The target is a viral YopX protein domain-containing protein.

Target sequence: MAKEKMFTFIYKKKGDVVGAKSWFYESETEATLKAQDYMSMYEGDVVEIHHYDENAGIFTLYVSVTNKRNDIKWKEVYNAQNMFGKAFHYCQEVAENVGYKYLLFNGVVYSVNGTLNQGLCEEKDLIV

Starting binder sequence: MELLKGFFIIKNEEDRKKVLEFIDKIPDKMIRELAKFLFERIKNAKNFSFSFEYGDLRVDIDVIETDDDGNLLLALFVTLIKEKQ

Computed backbone of the complex, before any changes:
């Protein structure tokens, strides 16, 4: 029978605690994946993953994980909204030329150096 | 007797000590440590709601944003689960 470990996830947004969840998982890897799955429910940009150390009788930090989609700010994104009907590669070239790292194309955010199959997030996931 | 119900208005460190003394009454070690861990981390939380079930116990921790004077309102309940699976 696999022994489960107790974890507590602390969700933060801009440094403020916005939620917490406790559950049992068999491994730190499983806990870390599940913690990231709940990020959108709490609207967090970081989750701290704490485990209960039975020997010490306290919770200790295992890892903090940043929501990668929440790392992209509107200021970093070239909005190609007025360029509908232009090819993706054309919009990338324009965005790169004006100095942006990211491009908003057809509701999806991309790296200016990426491809159409490498969407990073949706417009609604951008932070202010 | 496992039902603990606390409502707190937290204005200062003395009020925080009262919450910690209440938490110390929780009979399960892990639930007690979880409550302390969360209480330390929600000092500046404006709204916070947490529930966790372990064994035949349920813990609920809720922070109401503020009272009229800007003080933190905390509800901390430890209850017996009548319908545990």
């Amino acid at each position: 029978m696999a022994k489960e470990k107790m974890f507590t996830f602390i969700y933060k947004k801009k440094g403020d605690v916005v939620g917490a969840k406790s559950w049992f998982y068999e491994s730190e890897t499983e806990a870390t994946l599940k913690a990231q799955d709940y990020m959108s429910m709490y609207e967090g940009d970081v989750v701290e993953i704490h485990h209960y150390d039975e020997n010490a009788g306290i919770f200790t930090l295992y890892v903090s994980v940043t929501n990668k989609r929440n790392d992209i700010k509107w200021k970093e994104v070239y909005n190609a909204q007025n360029m509908f009907g232009k090819a993706f590669h054309y919009c990338q070239e324009v965005a790169e030329n004006v100095g942006y790292k990211y491009l908003l194309f057809n509701g999806v955010v991309y790296s200016v150096n990426g491809t159409l199959n490498q969407g990073l997030c949706e417009e609604k996931d951008l932070i202010v | 007797m496992e039902l603990l119900k606390g409502f707190f208005i937290i204005k200062n460190e003395e009020d925080r000590k009262k919450v910690l003394e209440f938490i110390d009454k929780i009979p399960d070690k892990m639930i007690r440590e979880l409550a302390k861990f969360l209480f330390e981390r929600i000092k500046n939380a404006k709204n916070f709601s947490f529930s966790f079930e372990y064994g035949d116990l349920r813990v609920d921790i809720d922070v109401i944003e503020t009272d009229d004077d800007g003080n933190l309102l905390l509800a901390l309940f430890v209850t017996l689960i009548k319908e545990k699976q």

Every structure here, and every gain, loss or tie, was computed rather than measured.

## Trial 1: L34K, F48P, F52K

The mutations L34K, F48P and F52K were predicted to destabilize the complex severely. In the starting binder, L34 on helix 2 lay against the target's M6, T8 and F59. On strand 2, F48 covered target V17, G19 and A20, while F52 met target M6, S22 and F24. The variant could not be placed reliably, perhaps because it put charges into greasy sites and a proline into a strand.

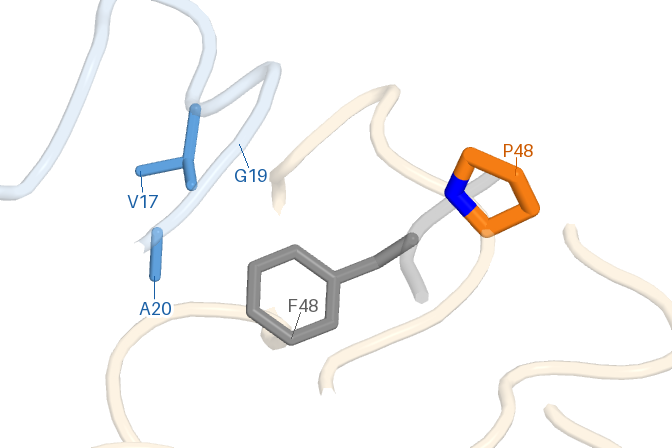
F48P laid onto the starting pose near target V17, G19 and A20, with the old side chain gray, the new one orange and target residues blue. The close-ups each come from a single predicted structure, whose polar contacts are dashed; the text counts only contacts that most of the models share.

## Trial 2: D28E, F50Y

With D28E and F50Y, predicted binding improved, and this variant became the parent, the design on which further mutations were made. On strand 2, the tyrosine kept the phenylalanine's contacts with target A20, K21 and S22 and added a hydrogen bond to that serine. This probably explains the gain, since binder loop residue 28 made no lasting contact in either form.

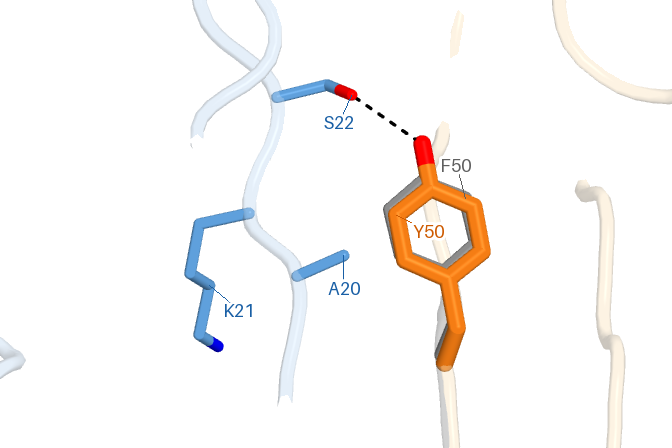
F50Y beside target A20, K21 and S22.

## Trial 3: E33F, F52V

Combining E33F with F52V gave a design far inferior to the parent by the score. E33 on helix 2 had rested against target Y52, and the binder's F52 ring had spanned target M6, S22 and F24. No dependable binding mode emerged. Valine may be too short to replace that ring, although either mutation could have been responsible.

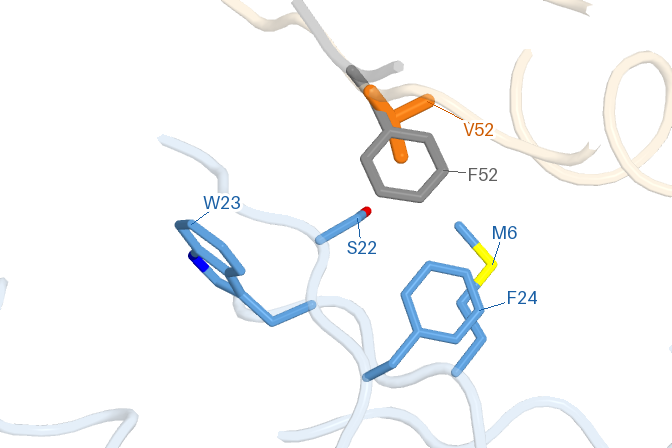
F52V with target M6, S22, W23 and F24.

## Trial 4: R16E, Y50F

The binder carrying R16E and Y50F was predicted to bind more weakly. Position 16 on helix 1 had no stable contact before or after. F50 still lay along target A20, K21 and S22 but lacked the hydrogen bond, again suggesting that the tyrosine hydroxyl was useful.

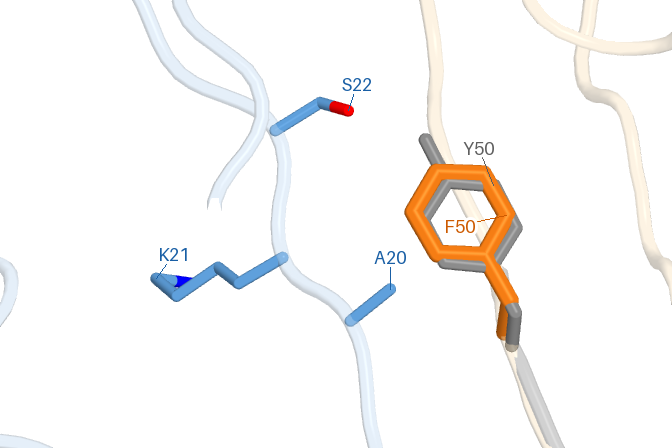
Y50F next to target A20, K21 and S22.

## Trial 5: L34V, F37V

The modelled interface deteriorated sharply with L34V and F37V. These residues sit a turn apart on helix 2, where L34 had touched target M6, T8 and F59, and F37 had touched target T8, I10, H50 and F59. The variant's placement was uncertain. Valine has less reach and is less suited to helices, and either property may have mattered.

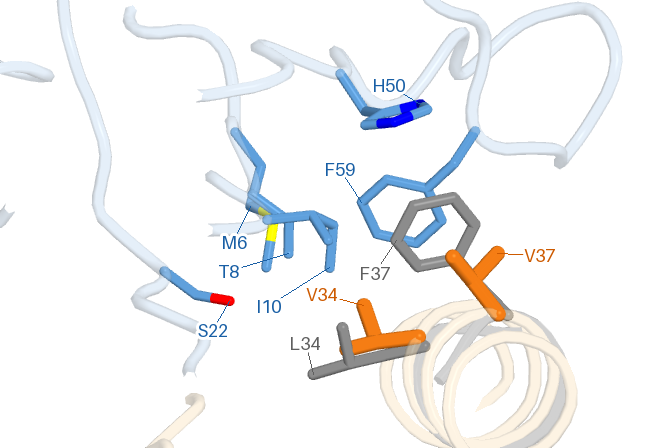
L34V and F37V laid onto the parent's pose, near target M6, T8, I10, H50 and F59.

## Trial 6: F37R

F37R alone greatly reduced predicted binding. The parent's ring had nestled among target T8, I10, H50 and F59, whereas the arginine variant found no convincing fit. A flexible, charged side chain appears to be a poor substitute among these aromatic and aliphatic groups.

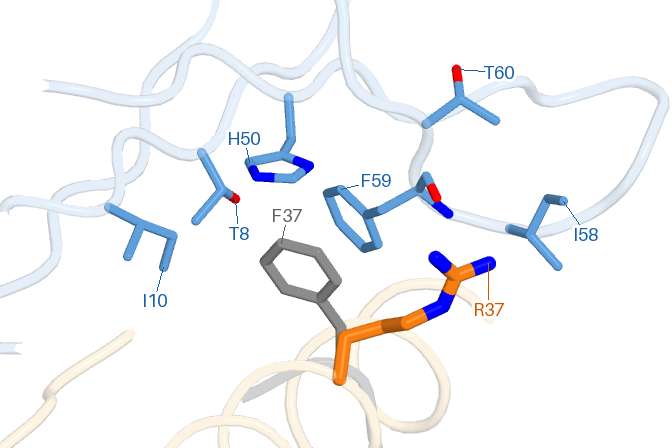
F37R laid onto the parent's pose, among target T8, I10, H50 and F59.

## Trial 7: F52K

On its own, F52K was predicted to destabilize the complex. The lysine stayed against target S22 and hydrogen-bonded to its backbone, but gave up target M6 and F24. Nearby, binder Y54 picked up target M6 and a hydrogen bond to S22, while binder Y50 lost target K21. The new polar contacts apparently could not repay the lost aromatic packing.

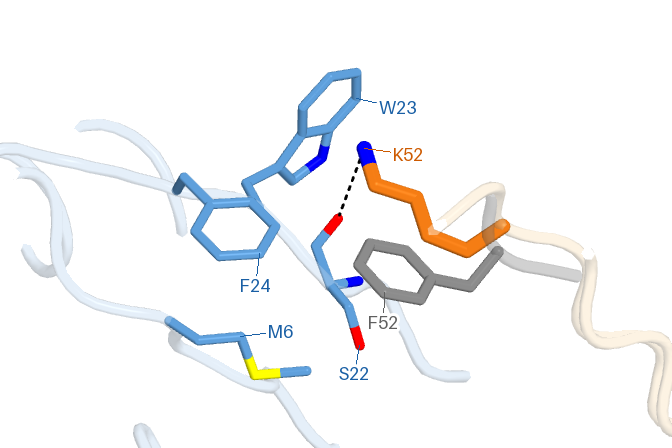
F52K beside target M6, S22, W23 and F24.

## Trial 8: E2S, E33D, Y50F

Predicted binding was essentially unchanged by E2S, E33D and Y50F, so the parent stayed. Binder loop residue 2 made no steady contact, and Y50F again removed the hydrogen bond to target S22. Meanwhile, D33 hydrogen-bonded to target Y52 and touched G57, and binder K29 gained hydrogen bonds to target Y52 and the E54 backbone. Gains on the helix may have offset the loss on the strand.

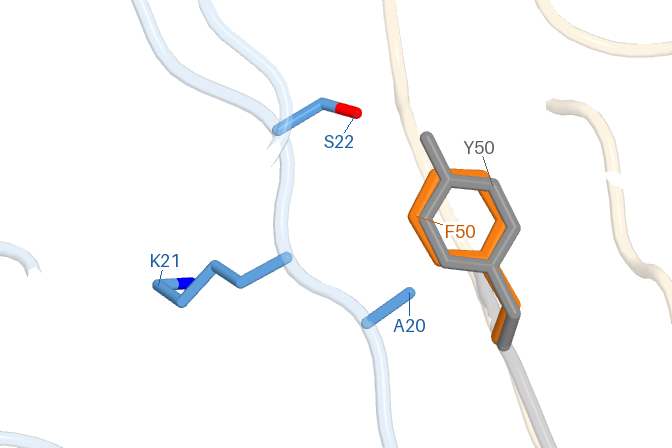
Y50F with target A20, K21 and S22.

## Trial 9: L34I, Y50L

By the score, the L34I and Y50L variant was far inferior. It had no reliable docked position to compare with the parent, where L34 met target M6, T8 and F59 and Y50 bonded to target S22. Isoleucine branches closer to the backbone, and leucine lacks both ring and hydroxyl. Hydrophobicity alone seems insufficient at one or both sites.

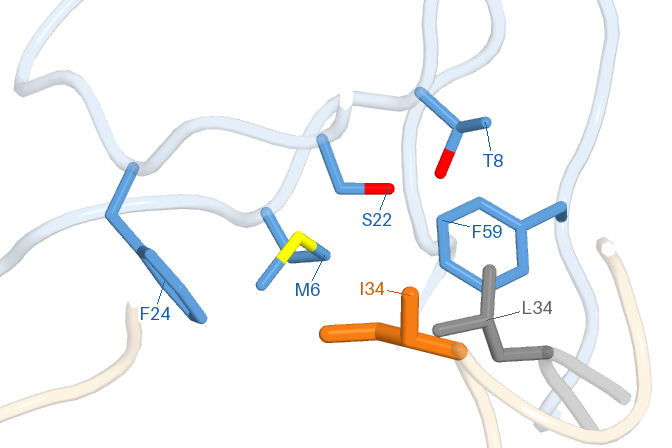
L34I among target M6, T8, S22, F24 and F59.

## Trial 10: R41A

R41A was predicted to stabilize the complex and was carried forward. The arginine on helix 2 had leaned on target I10, while alanine only grazed I10 and V17, so the contacts do not explain the gain. One possibility is that holding a long, charged side chain beside a nonpolar patch cost more than it returned.

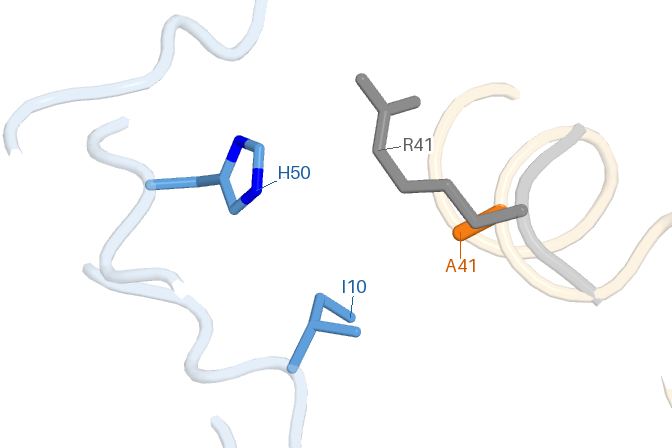
R41A near target I10 and H50.

## Trial 11: F52T

With F52T, the binder was predicted to bind much more weakly than its new parent. Threonine retained the contact with target S22 but lost M6 and F24. Although it generally suits a strand, it probably lacked the nonpolar bulk needed here.

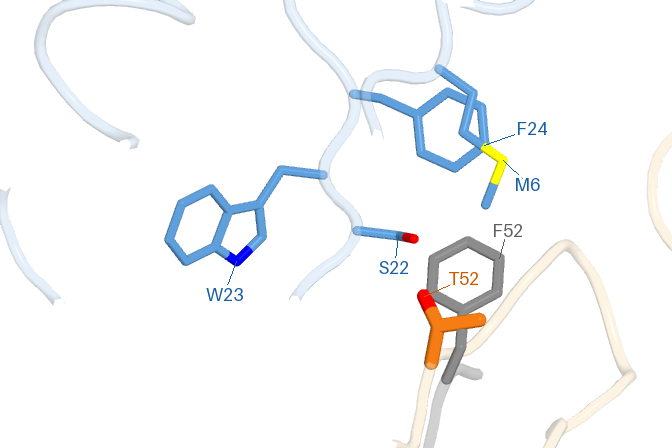
F52T next to target M6, S22, W23 and F24.

## Trial 12: K29R, E33D, Y54F

The modelled interface improved with K29R, E33D and Y54F, and all three entered the parent. On helix 2, K29 had only brushed the target, whereas R29 hydrogen-bonded to the backbone of target E54. D33 kept the glutamate's contacts with target Y52 and G57 and added a hydrogen bond to that tyrosine. On strand 2, binder residue 54 lay against target F24 with or without its hydroxyl. The new hydrogen bonds are a plausible cause, but no mutation was tested alone.

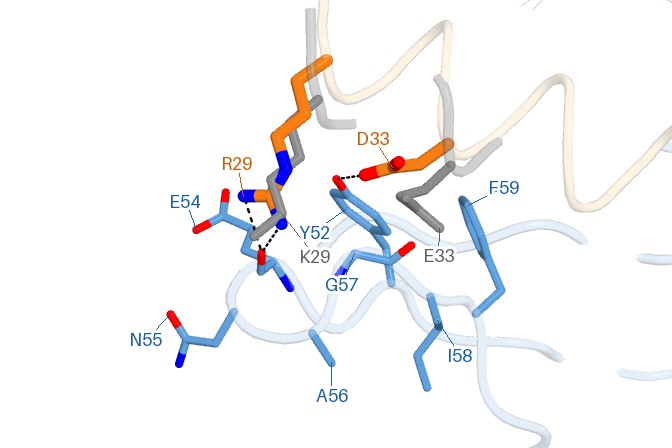
E33D and K29R beside target Y52, E54, N55, A56 and G57.

## Trial 13: L38S

L38S was predicted to destabilize the complex greatly. This helix 2 leucine had only skimmed target T8, I10 and A20, and serine made no lasting contact, yet the binder shifted. Its F48 lost target V17 and A20, and its Y50 also lost A20. Binder F22, L34 and A41 gained contacts with target W23, S22 and I10, respectively. L38 may therefore brace the side chains that form the interface.

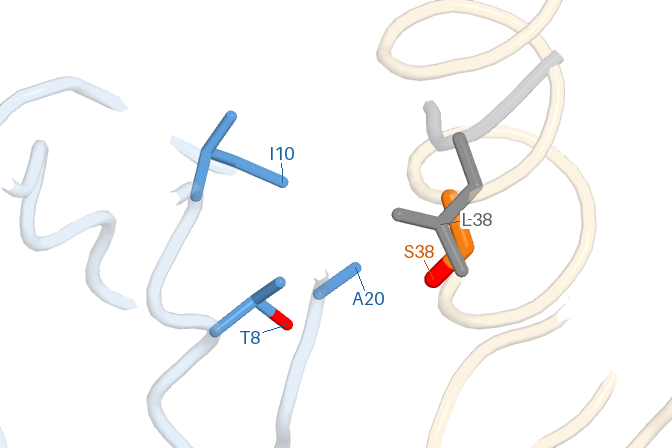
L38S with target T8, I10 and A20.

## Trial 14: N47S, F54W

Together, N47S and F54W left predicted binding about the same, and neither was kept. The binder's loop serine came into faint contact with target V17. Tryptophan rested on target F24 just as phenylalanine had, its larger ring finding no additional partner.

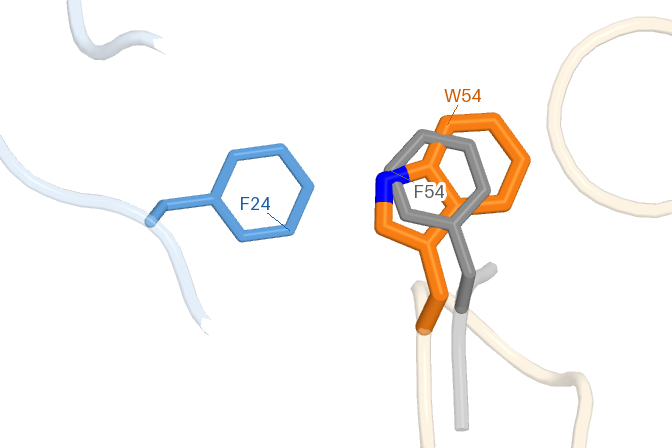
F54W beside target F24.

## Trial 15: F48I

Predicted binding was reduced by F48I. Phenylalanine had stretched across target V17, G19 and A20, but isoleucine met V17 and V18, and binder A45 also came against V17. Glycine and alanine leave a shallow surface on a strand, which a flat ring probably covers better than a branched side chain does.

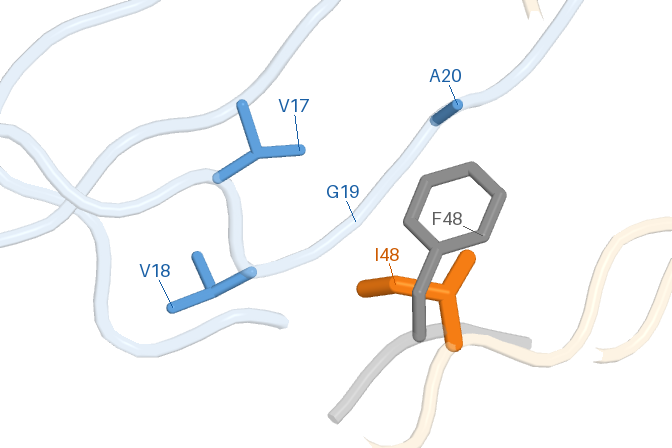
F48I along target V17, V18, G19 and A20.

## Trial 16: R29E, D33R

The charge reversals R29E and D33R made the design inferior by the score. E29 lost the hydrogen bond to the target's E54 backbone and scarcely reached the surface. R33 still touched target Y52 and G57, but bonded to the G57 backbone instead of the tyrosine. The parent's arrangement of donors and acceptors seems the better match for this part of the target.

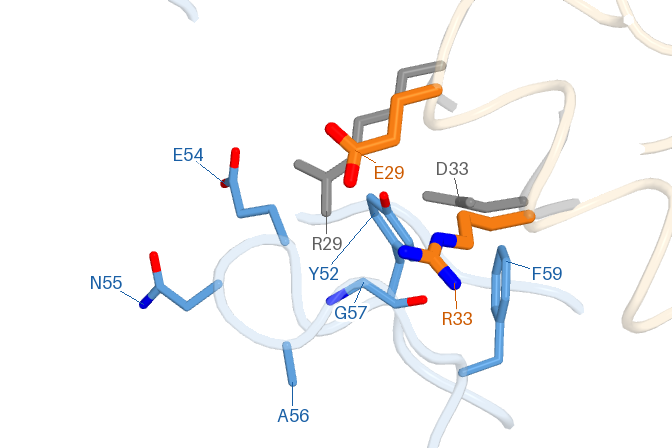
D33R and R29E near target Y52, E54 and G57.

## Trial 17: F48M, F54L

A variant with F48M and F54L was predicted to bind more weakly. Methionine held on to target G19 but not V17 or A20, although binder A45 gained contact with V17. L54 still met target F24. Poorer coverage by residue 48 would agree with trial 15, but losing the ring at 54 may also have contributed.

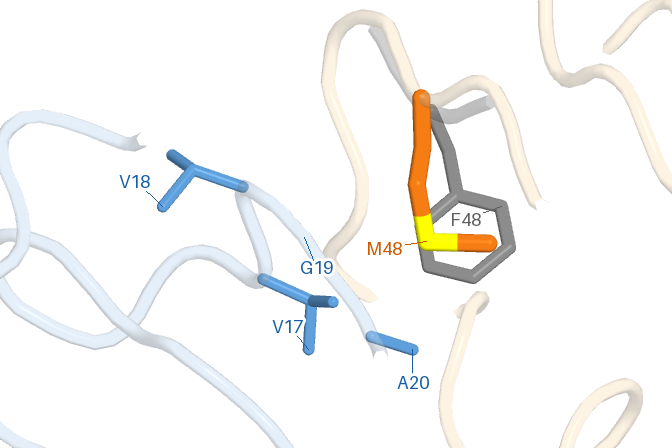
F48M beside target V17, V18, G19 and A20.

## Trial 18: F48Y, Y50F

After F48Y and Y50F, the modelled interface deteriorated badly. Y48 retained only target V17, while F50 retained only target A20 and lost the hydrogen bond to S22. Y50F had been less damaging in other combinations, so the added hydroxyl at 48 may have unsettled both rings.

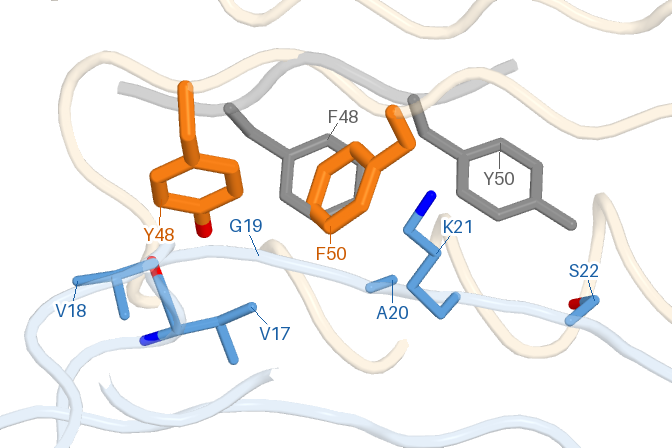
Y50F and F48Y along target V17 through S22.

## Trial 19: F37L, A41I, F54H

The combination of F37L, A41I and F54H strongly reduced predicted binding. L37 kept target T8, H50 and F59 but lost I10. I41 settled against target I10 and V17, H54 stayed on target F24, and binder N44 gained a backbone hydrogen bond with target V17. The contacts do not readily explain so large a drop, though replacing either phenylalanine may have loosened the packing.

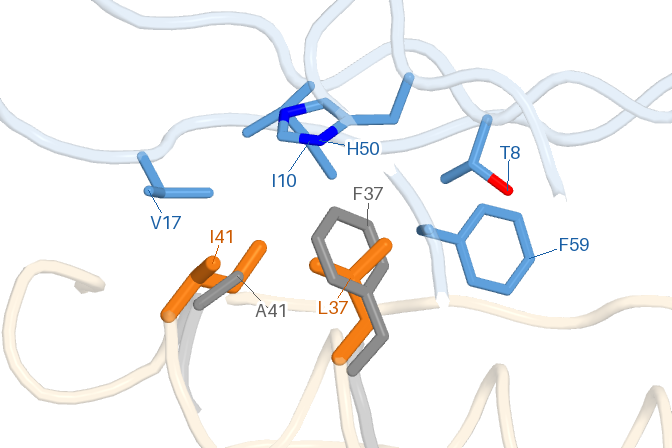
F37L and A41I among target T8, I10, V17, H50 and F59.

## The final design

The best design came from trial 12 and was far superior to the start by the score. It carried D28E, K29R, E33D, R41A, F50Y and Y54F.

Final binder sequence: MELLKGFFIIKNEEDRKKVLEFIDKIPERMIRDLAKFLFEAIKNAKNFSYSFEFGDLRVDIDVIETDDDGNLLLALFVTLIKEKQ

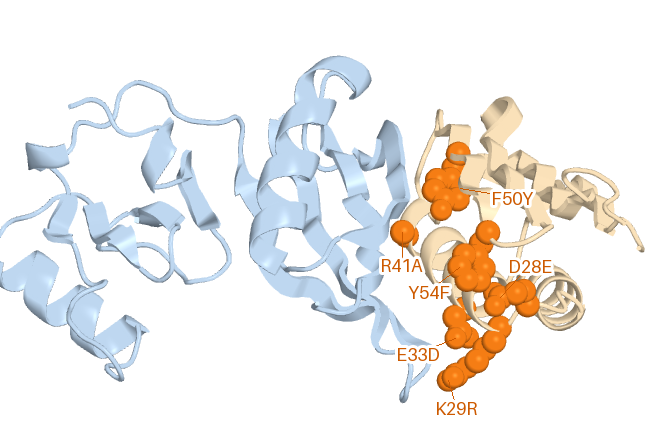
The final complex, with the target pale blue, the binder pale orange and side chains that differ from the start as orange spheres.

The predictions favor a closely fitted hydrophobic face built from the binder's helix 2 and strand 2. On the helix, that means L34 and aromatic F37 over target T8 and F59, with leucine at 38 and alanine rather than arginine at 41. Binder M30 also contacted target M6, F24 and Y52, but was never varied.

On the strand, they favor a row of rings: F48 over target V17 to A20, Y50 hydrogen-bonding to target S22, F52 against target M6 and F24, and phenylalanine or perhaps another large aromatic at 54. For polar contacts, they favor binder R29 and D33, bonding to the target's E54 backbone and Y52, respectively.

The changes to avoid, by these predictions, are positive charges at binder positions 37 and 52, small polar residues at 38 and 52, aliphatic replacements for F48, and reversing the charges at 29 and 33 together.